# Mutating a nanobody against a Cyanovirin-N domain-containing protein

The target was a Cyanovirin-N domain-containing protein from Cyanophyceae.

Target sequence: MGQAVTGASINVDRCSIRRASERSVNFTYYLGQMKINAQAHCWDNTWTSFHDGVTHSPRSTATQNMLNFVCDGNPGNTGANDTAFVFAPPSNVRTYPNGPILCTVRSRQTINLYGNQGNWFYTDVCGGMGMIHSSQIRF

Starting nanobody, numbered sequentially: EVQLVESGGGLVQAGESLRLSCAASGSISGIWRMGWYRQPPGKQREGVAAIMGRGTTYYAESVKGRFAISKANAKNTVYLQMNSLRPEDTAVYYCKVPVGIRSYWGQGTQVTVSS

Folding the sequences together gives this model.
């Protein structure tokens, strides 16, 4: 996850992440060895530690990455995810860019997209989150 | 360095719809959120809607159910579909894109809703 401004490591307990409201998510993270239970305020881009009630803003890449991870964990249908058309199957969907094949799309079909990293797009066409290269899809 | 270009604003009557677009270019790796803000006449700038990299969306209460944010990731473009427009939606609409801890803003596009 990275290091805080003080140099301490930041690790998020992925299993602790629970949405509390439309804009808030409860989660646990470790600052070094210190376990911290907190609520992320996803609209405000802050979090509050439960043990002392102190609200924090991210001042480092690590703390911003923490908030991004907890606030972007469940794509909703209330907004518009993009869609694309697999126009020339077979098209491989991979676990990460240029990584192992997760599944292969074998028919022309419309797929959901959930964001991108460069030319690689997140999609759930395999039943789980995988990545498909932009050369394989049309919008 | 990120450049943002908004488009799609204009003058419409109450009850009509508009679609705003914001195209991002430049050093766009590391974008984690794309959002719309507005500044009504004589008021402070306020958040309208946001979409995160994996598609999670957030809305201001005043626009929920009427506005929809979406994105076309291949085009690095975010959209705001504004339905059932009201005169109180009159504002300059701004696109904002945080990259890491730094934020970039567009120049704004005027939306005017007449009664």
């Amino acid at each position: 996850m990275g290091q805080a401004v003080t140099g301490a490591s930041i690790n998020v307990d992925r299993c602790s992440i629970r949405r509390a409201s439309e804009r808030s998510v409860n989660f646990t993270y470790y600052l070094g060895q210190m376990k911290i239970n907190a609520q992320a305020h996803c609209w405000d881009n802050t979090w509050t530690s439960f043990h002392d009630g102190v609200t924090h803003s991210p001042r480092s890449t690590a703390t911003q990455n923490m908030l991004n991870f907890v606030c972007d964990g469940n794509p909703g249908n209330t907004g518009a995810n993009d869609t694309a058309f697999v126009f020339a199957p077979p098209s491989n969907v991979r676990t990460y860019p240029n990584g192992p094949i997760l599944c292969t799309v074998r028919s022309r079909q419309t797929i959901n997209l959930y964001g991108n990293q460069g030319n690689w797009f997140y999609t759930d066409v395999c039943g789980g989150m995988g990545m498909i290269h932009s050369s394989q899809i049309r919008f | 360095e990120v450049q943002l270009v908004e488009s799609g604003g204009g003058l419409v009557q109450a009850g009509e719809s508009l679609r705003l677009s914001c195209a991002a270019s430049g050093s766009i790796s590391g974008i984690w959120r794309m959002g719309w803000y507005r500044q009504p006449p004589g008021k402070q700038r306020e958040g309208v809607a946001a979409i995160m990299g994996r598609g999670t969306t957030y809305y201001a209460e005043s626009v929920k159910g009427r506005f929809a944010i979406s994105k076309a990731n291949a085009k690095n473009t975010v959209y705001l579909q504004m339905n059932s427009l009201r005169p109180e939606d009159t504002a300059v609409y701004y696109c904002k894109v945080p990259v890491g801890i730094r934020s970039y803003w567009g120049q704004g596009t005027q939306v005017t809703v007449s009664s």

All structures and changes in binding were predicted by computer rather than measured.

Round 1. Met52His and Arg54Val altered CDR2 of the starting nanobody. Met52 had rested against target Cys71 and Asp72, while Arg54 touched Asp72 and hydrogen-bonded to it through its own backbone. The variant was predicted to bind far worse and was dropped. It could not be placed reliably on the target, so disrupted packing around Asp72 was only a possible cause.

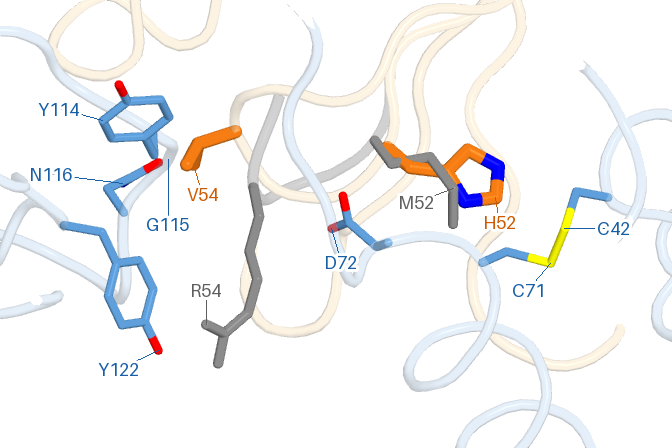
Met52His and Arg54Val overlaid on the earlier pose, with old side chains gray, new ones orange and target residues, including Cys71 and Asp72, blue. Only one of the repeated predictions is pictured each time, with dashes for its possible hydrogen bonds; a bond that most other predictions lack is treated as absent in the text.

Round 2. In CDR2, Thr56Asn replaced a hydrogen-bond partner of target Asp72, and Thr57His a residue without lasting target contact. Predicted binding was greatly reduced, leaving the start as the running best. No dependable binding geometry emerged; the longer asparagine may have failed to reproduce threonine's bond.

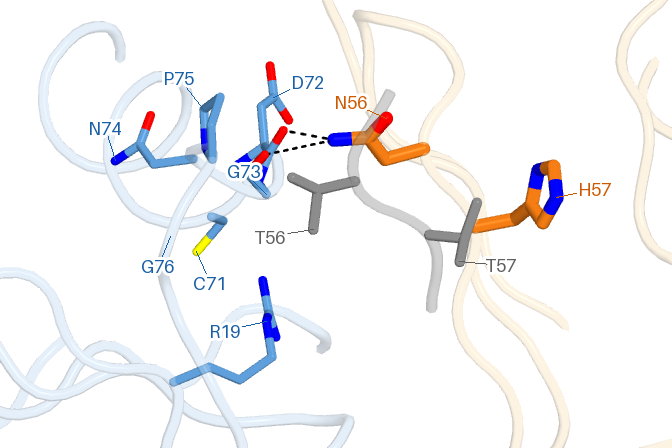
Thr56Asn and Thr57His near target Arg19, Cys71 and Asp72.

Round 3. Tyr58Lys in CDR2 was paired with Ile101Ala in CDR3. Tyr58 had lain against target Arg23, Cys42 and Trp43, hydrogen-bonding to Arg19 and the Cys71 backbone; Ile101 had touched target Ser60. The pair came out far behind in the prediction. Its placement was uncertain, but lost nonpolar surface or a positive charge near the target's arginines could have contributed.

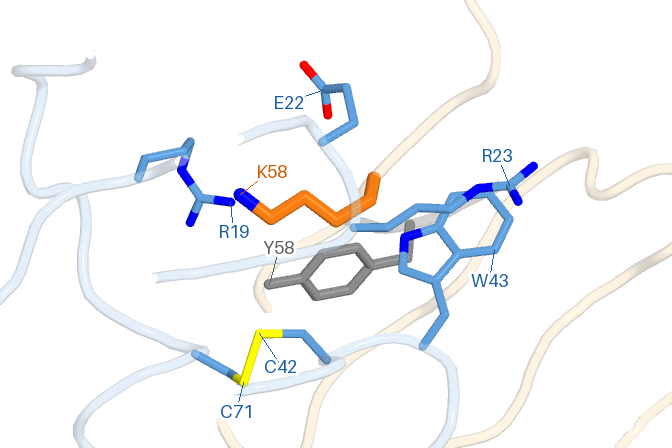
Tyr58Lys with target Arg19, Arg23, Cys42 and Trp43.

Round 4. Thr57Arg changed the noncontacting CDR2 position, and Ile101Leu the CDR3 residue beside target Ser60. This design was expected to be a stronger binder and became the running best. Leu101 reached target Arg59 as well as Ser60, and binder Ile28 and Asn76 gained contact with target Gly118. Arg57 found no stable partner, suggesting that leucine's different branching helped, although the mutations were not separated.

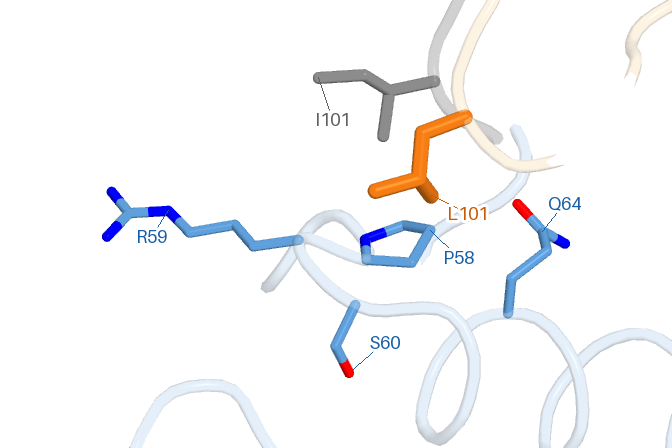
Ile101Leu beside target Pro58, Arg59, Ser60 and Gln64.

Round 5. Gly53Ala and Tyr58Thr both fell in CDR2. The Gly53 backbone had bonded to target Asp72 and Asn116, while Tyr58 contacted target Glu22, Arg23, Cys42, Trp43 and Cys71. Predicted binding was essentially unchanged, and neither mutation was kept. In a shifted pose, Ala53 traded the Asp72 bond for contact with target Asn68, and Thr58 retained only Trp43, adding a hydrogen bond to it. New bonds from binder Trp32 and Arg33 to target Gln64 and Asn45, respectively, may have offset the losses.

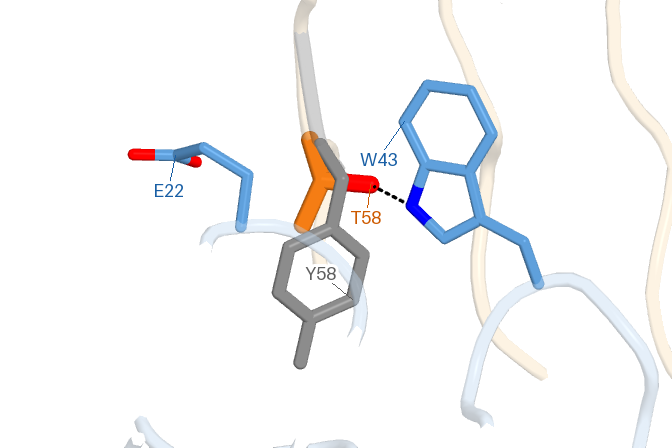
Tyr58Thr near target Glu22 and Trp43, with the old binder overlaid on the new pose.

Round 6. Tyr58Phe removed the hydroxyl from the CDR2 tyrosine that bonded to the target's Cys71 backbone, and Pro98Glu changed a CDR3 residue with no persistent contact. Predicted binding improved, making this the running best. Phe58 stayed against target Arg23, Cys42 and Trp43 but lost Glu22 and Cys71, while Glu98 remained unengaged. The hydroxyl thus appeared dispensable, though the contacts did not explain the gain.

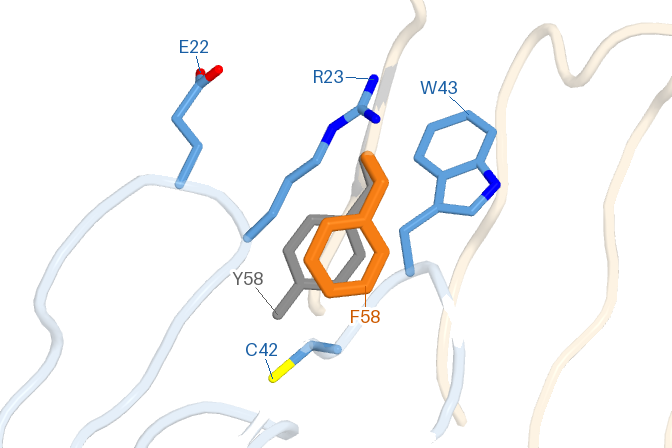
Tyr58Phe among target Glu22, Arg23, Cys42 and Trp43, overlaid in the new pose.

Round 7. Arg33Lys changed a CDR1 residue bonded to the backbones of target Cys42 and Trp43, and Tyr59Lys a CDR2 residue whose backbone bonded to target Arg23. The variant was predicted to bind worse than the running best. The binder moved, and Lys59 kept its bond, but Lys33 held only Trp43. Lysine's single amine probably bridged the two backbone sites less well than arginine's broad guanidinium group.

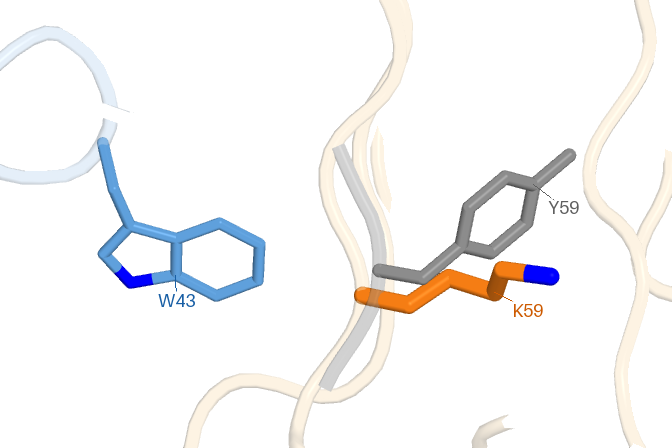
Tyr59Lys with target Trp43.

Round 8. Met52Arg and Thr56Leu replaced the CDR2 methionine lying against target Cys71 and Asp72 and the threonine bonded to Asp72. The design came out behind in the prediction. Arg52 formed a salt bridge with Asp72 and hydrogen bonds to target Cys42, Asn45, Leu67 and Asn68. However, the pose changed, Leu56 only grazed the target, and binder Gly53 and Arg54 lost their Asp72 bonds, as did Arg33 its Cys42 bond. The new interactions apparently could not make up for the displaced ones.

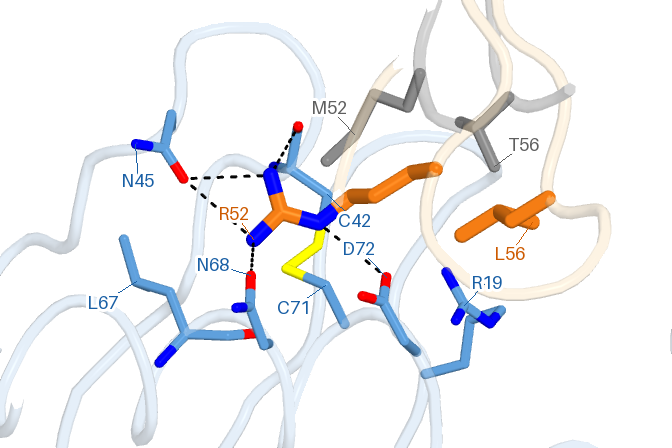
Met52Arg and Thr56Leu with target Cys42, Asn45, Asn68, Cys71 and Asp72.

Round 9. Arg54His in CDR2 accompanied Gly100Arg in CDR3. Arg54 had stretched across target Asp72, Pro75 and Tyr122, whereas Gly100 just brushed target Gln64. The result was expected to be a much weaker binder. In the altered pose, His54 kept only its Asp72 interactions and Arg100 remained marginal, hinting that arginine's reach at position 54 mattered.

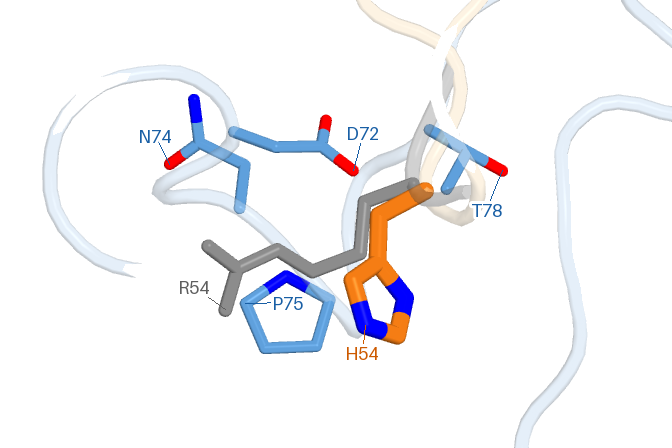
Arg54His near target Asp72, Asn74 and Pro75, overlaid in the new pose.

Round 10. Gly53Thr added a side chain where the CDR2 backbone bonded to target Asp72, and Leu101Asn replaced the CDR3 contact with target Arg59, Ser60 and Gln64. Predicted binding was reduced. Thr53 preserved the bond as the binder shifted, but Asn101 made no lasting contact. The polar amide was probably a poor substitute for leucine's nonpolar surface.

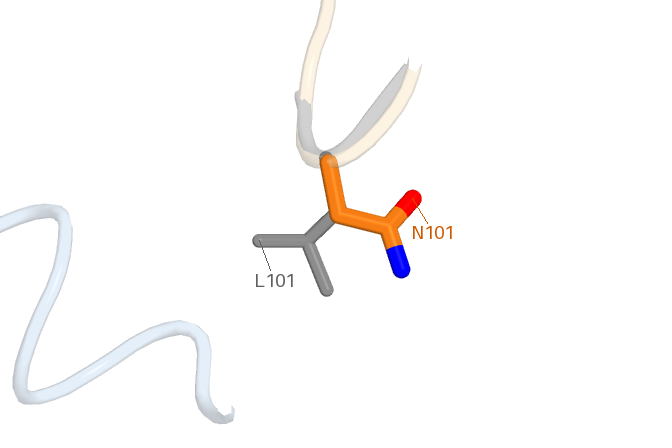
Leu101Asn overlaid in the new pose, with no target residue near enough to draw.

Round 11. Arg54Lys and Gly55Gln changed CDR2 neighbors, the first contacting target Asp72, Pro75 and Tyr122, the second skimming Asp72. The pair was predicted to bind far worse. The binder repositioned, with Lys54 against target Asp82 and Gln55 against target Asn81, and positions 53 and 54 lost their Asp72 bonds. Retaining a positive charge seemed insufficient to hold the loop, though losing glycine's flexibility could also have been responsible.

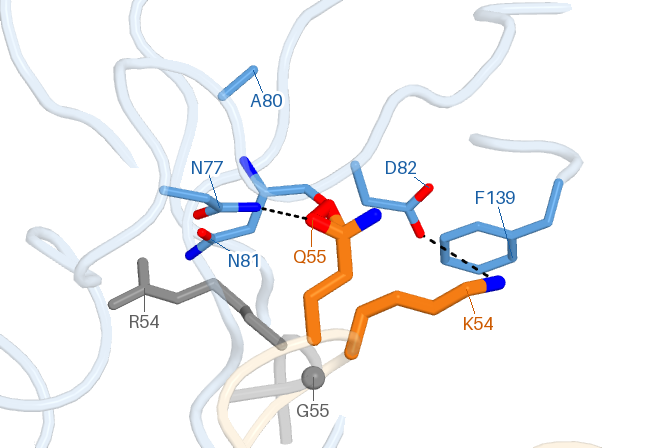
Arg54Lys and Gly55Gln near target Asn81 and Asp82, overlaid in the new pose.

Round 12. Ile31Met altered a CDR1 residue in faint contact with target Gln117, while Leu101Ile restored the original residue beside target Arg59, Ser60 and Gln64. This variant came out behind the running best in the prediction. The pose moved, Met31 had no stable partner, and Ile101 met its patch only lightly. As in round 4, leucine's shape seemed the closer fit.

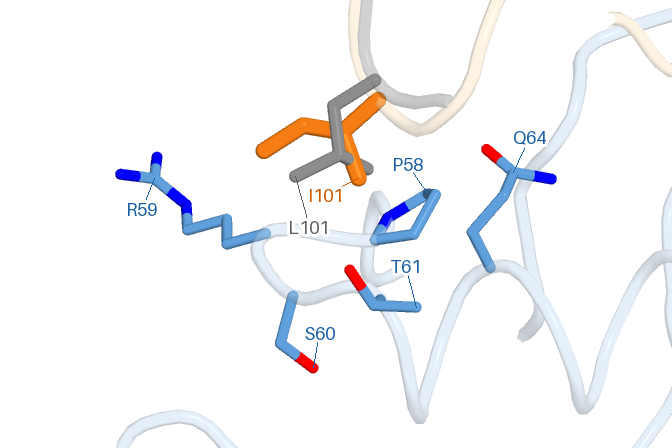
Leu101Ile beside target Arg59, Ser60, Thr61 and Gln64.

Round 13. Trp32His shrank the CDR1 ring lying against target Asn45, Gln64 and Asn68, and Arg102Gly removed a noncontacting CDR3 side chain. The design was expected to be a weaker binder. His32 gained a hydrogen bond to Asn68 but no longer reached Asn45. Tryptophan's broad face may have been worth more than that bond, or glycine may have loosened CDR3.

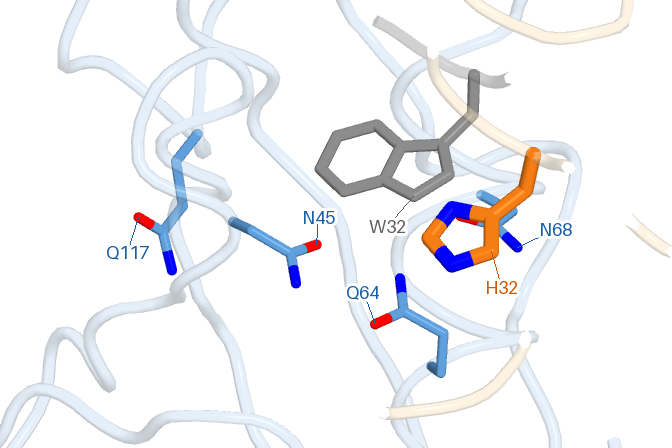
Trp32His with target Asn45, Gln64 and Asn68.

Round 14. Arg54Phe and Gly55Met replaced the CDR2 arginine spanning target Asp72, Pro75 and Tyr122 and the glycine at the edge of Asp72. Predicted binding was sharply reduced. Both new residues scarcely reached Asp72, which lost its bonds from binder positions 53 and 54 and its packing with Thr56. Bulky nonpolar groups here apparently disturbed the loop's hold on the aspartate.

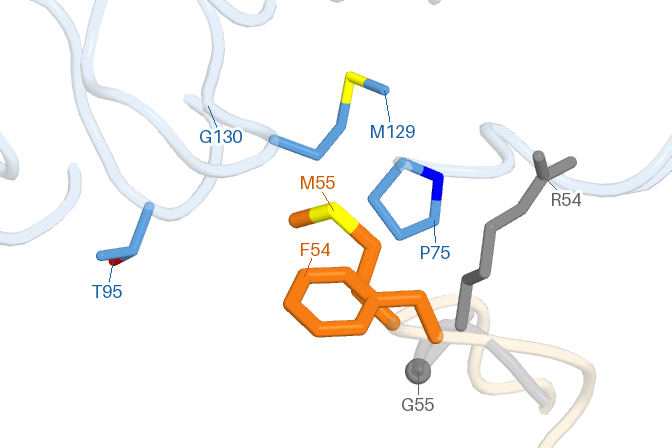
Arg54Phe and Gly55Met near target Pro75, Thr95 and Met129, overlaid in the new pose.

Round 15. Gly53Lys and Tyr59Lys changed CDR2 residues whose backbones bonded to target Asp72 and Arg23, respectively. The variant was predicted to bind better and became the running best. Both bonds survived a shift in pose, and the Lys59 backbone added one to target Glu22, although binder Arg54 lost target Tyr122. Positive charge near acidic Glu22 and Asp72 may have helped, but no salt bridge appeared. Neither lysine could be credited alone, and Tyr59Lys had also been part of the unfavorable pair in round 7.

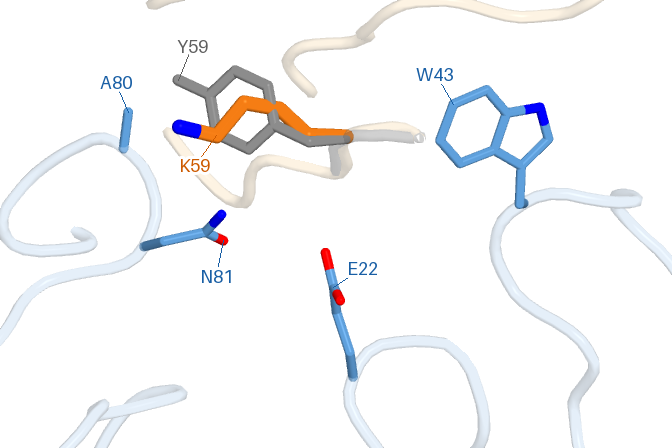
Tyr59Lys near target Glu22, Trp43, Ala80 and Asn81, overlaid in the new pose.

Round 16. In CDR2, Met52Arg replaced the contact with target Cys71 and Asp72, and Phe58Leu the ring against target Arg23, Cys42 and Trp43. The pair came out far behind in the prediction and was discarded. Both residues kept those partners, with Arg52 adding a bond to the Cys42 backbone and Leu58 touching target Glu22. Binder Lys59 lost its Glu22 bond, but the contacts hardly explained so large a drop.

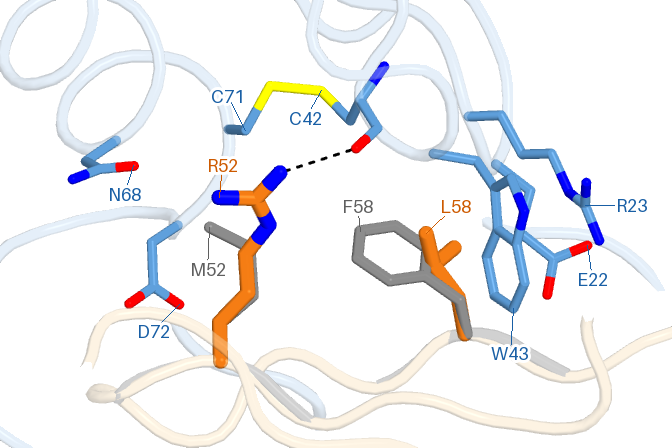
Met52Arg and Phe58Leu with target Arg23, Cys42, Trp43, Cys71 and Asp72, overlaid in the new pose.

The best design overall came from round 15 and was predicted to bind far better than the start, with a confidently modelled interface. It carried Gly53Lys, Thr57Arg, Tyr58Phe, Tyr59Lys, Pro98Glu and Ile101Leu.

Final sequence: EVQLVESGGGLVQAGESLRLSCAASGSISGIWRMGWYRQPPGKQREGVAAIMKRGTRFKAESVKGRFAISKANAKNTVYLQMNSLRPEDTAVYYCKVEVGLRSYWGQGTQVTVSS

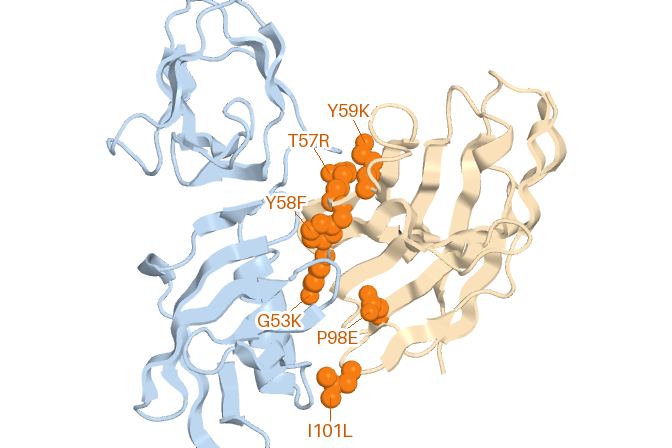
The final complex, with the target pale blue, the binder pale orange and the mutated side chains as orange spheres.

Because mutations came in pairs, preferences at single positions remained inferences. The predictions favored a CDR2 that held target Asp72 through backbone bonds and the hydroxyl of Thr56, supported by nonpolar Met52 and long Arg54, with Gly55 retained. Phenylalanine at binder position 58 suited target Arg23, Cys42 and Trp43, although threonine was tolerated in a shifted pose, and lysines at 53 and 59 were favored together. Elsewhere, the predictions favored the broad ring of Trp32 against target Asn45, Gln64 and Asn68, Arg33 bridging the target's Cys42 and Trp43 backbones, and Leu101 beside target Ser60 and Gln64. They disfavored replacing Met52, Arg54 or Thr56, putting a small or polar residue at 101, and adding polar contacts at the expense of the backbone bonds to target Asp72.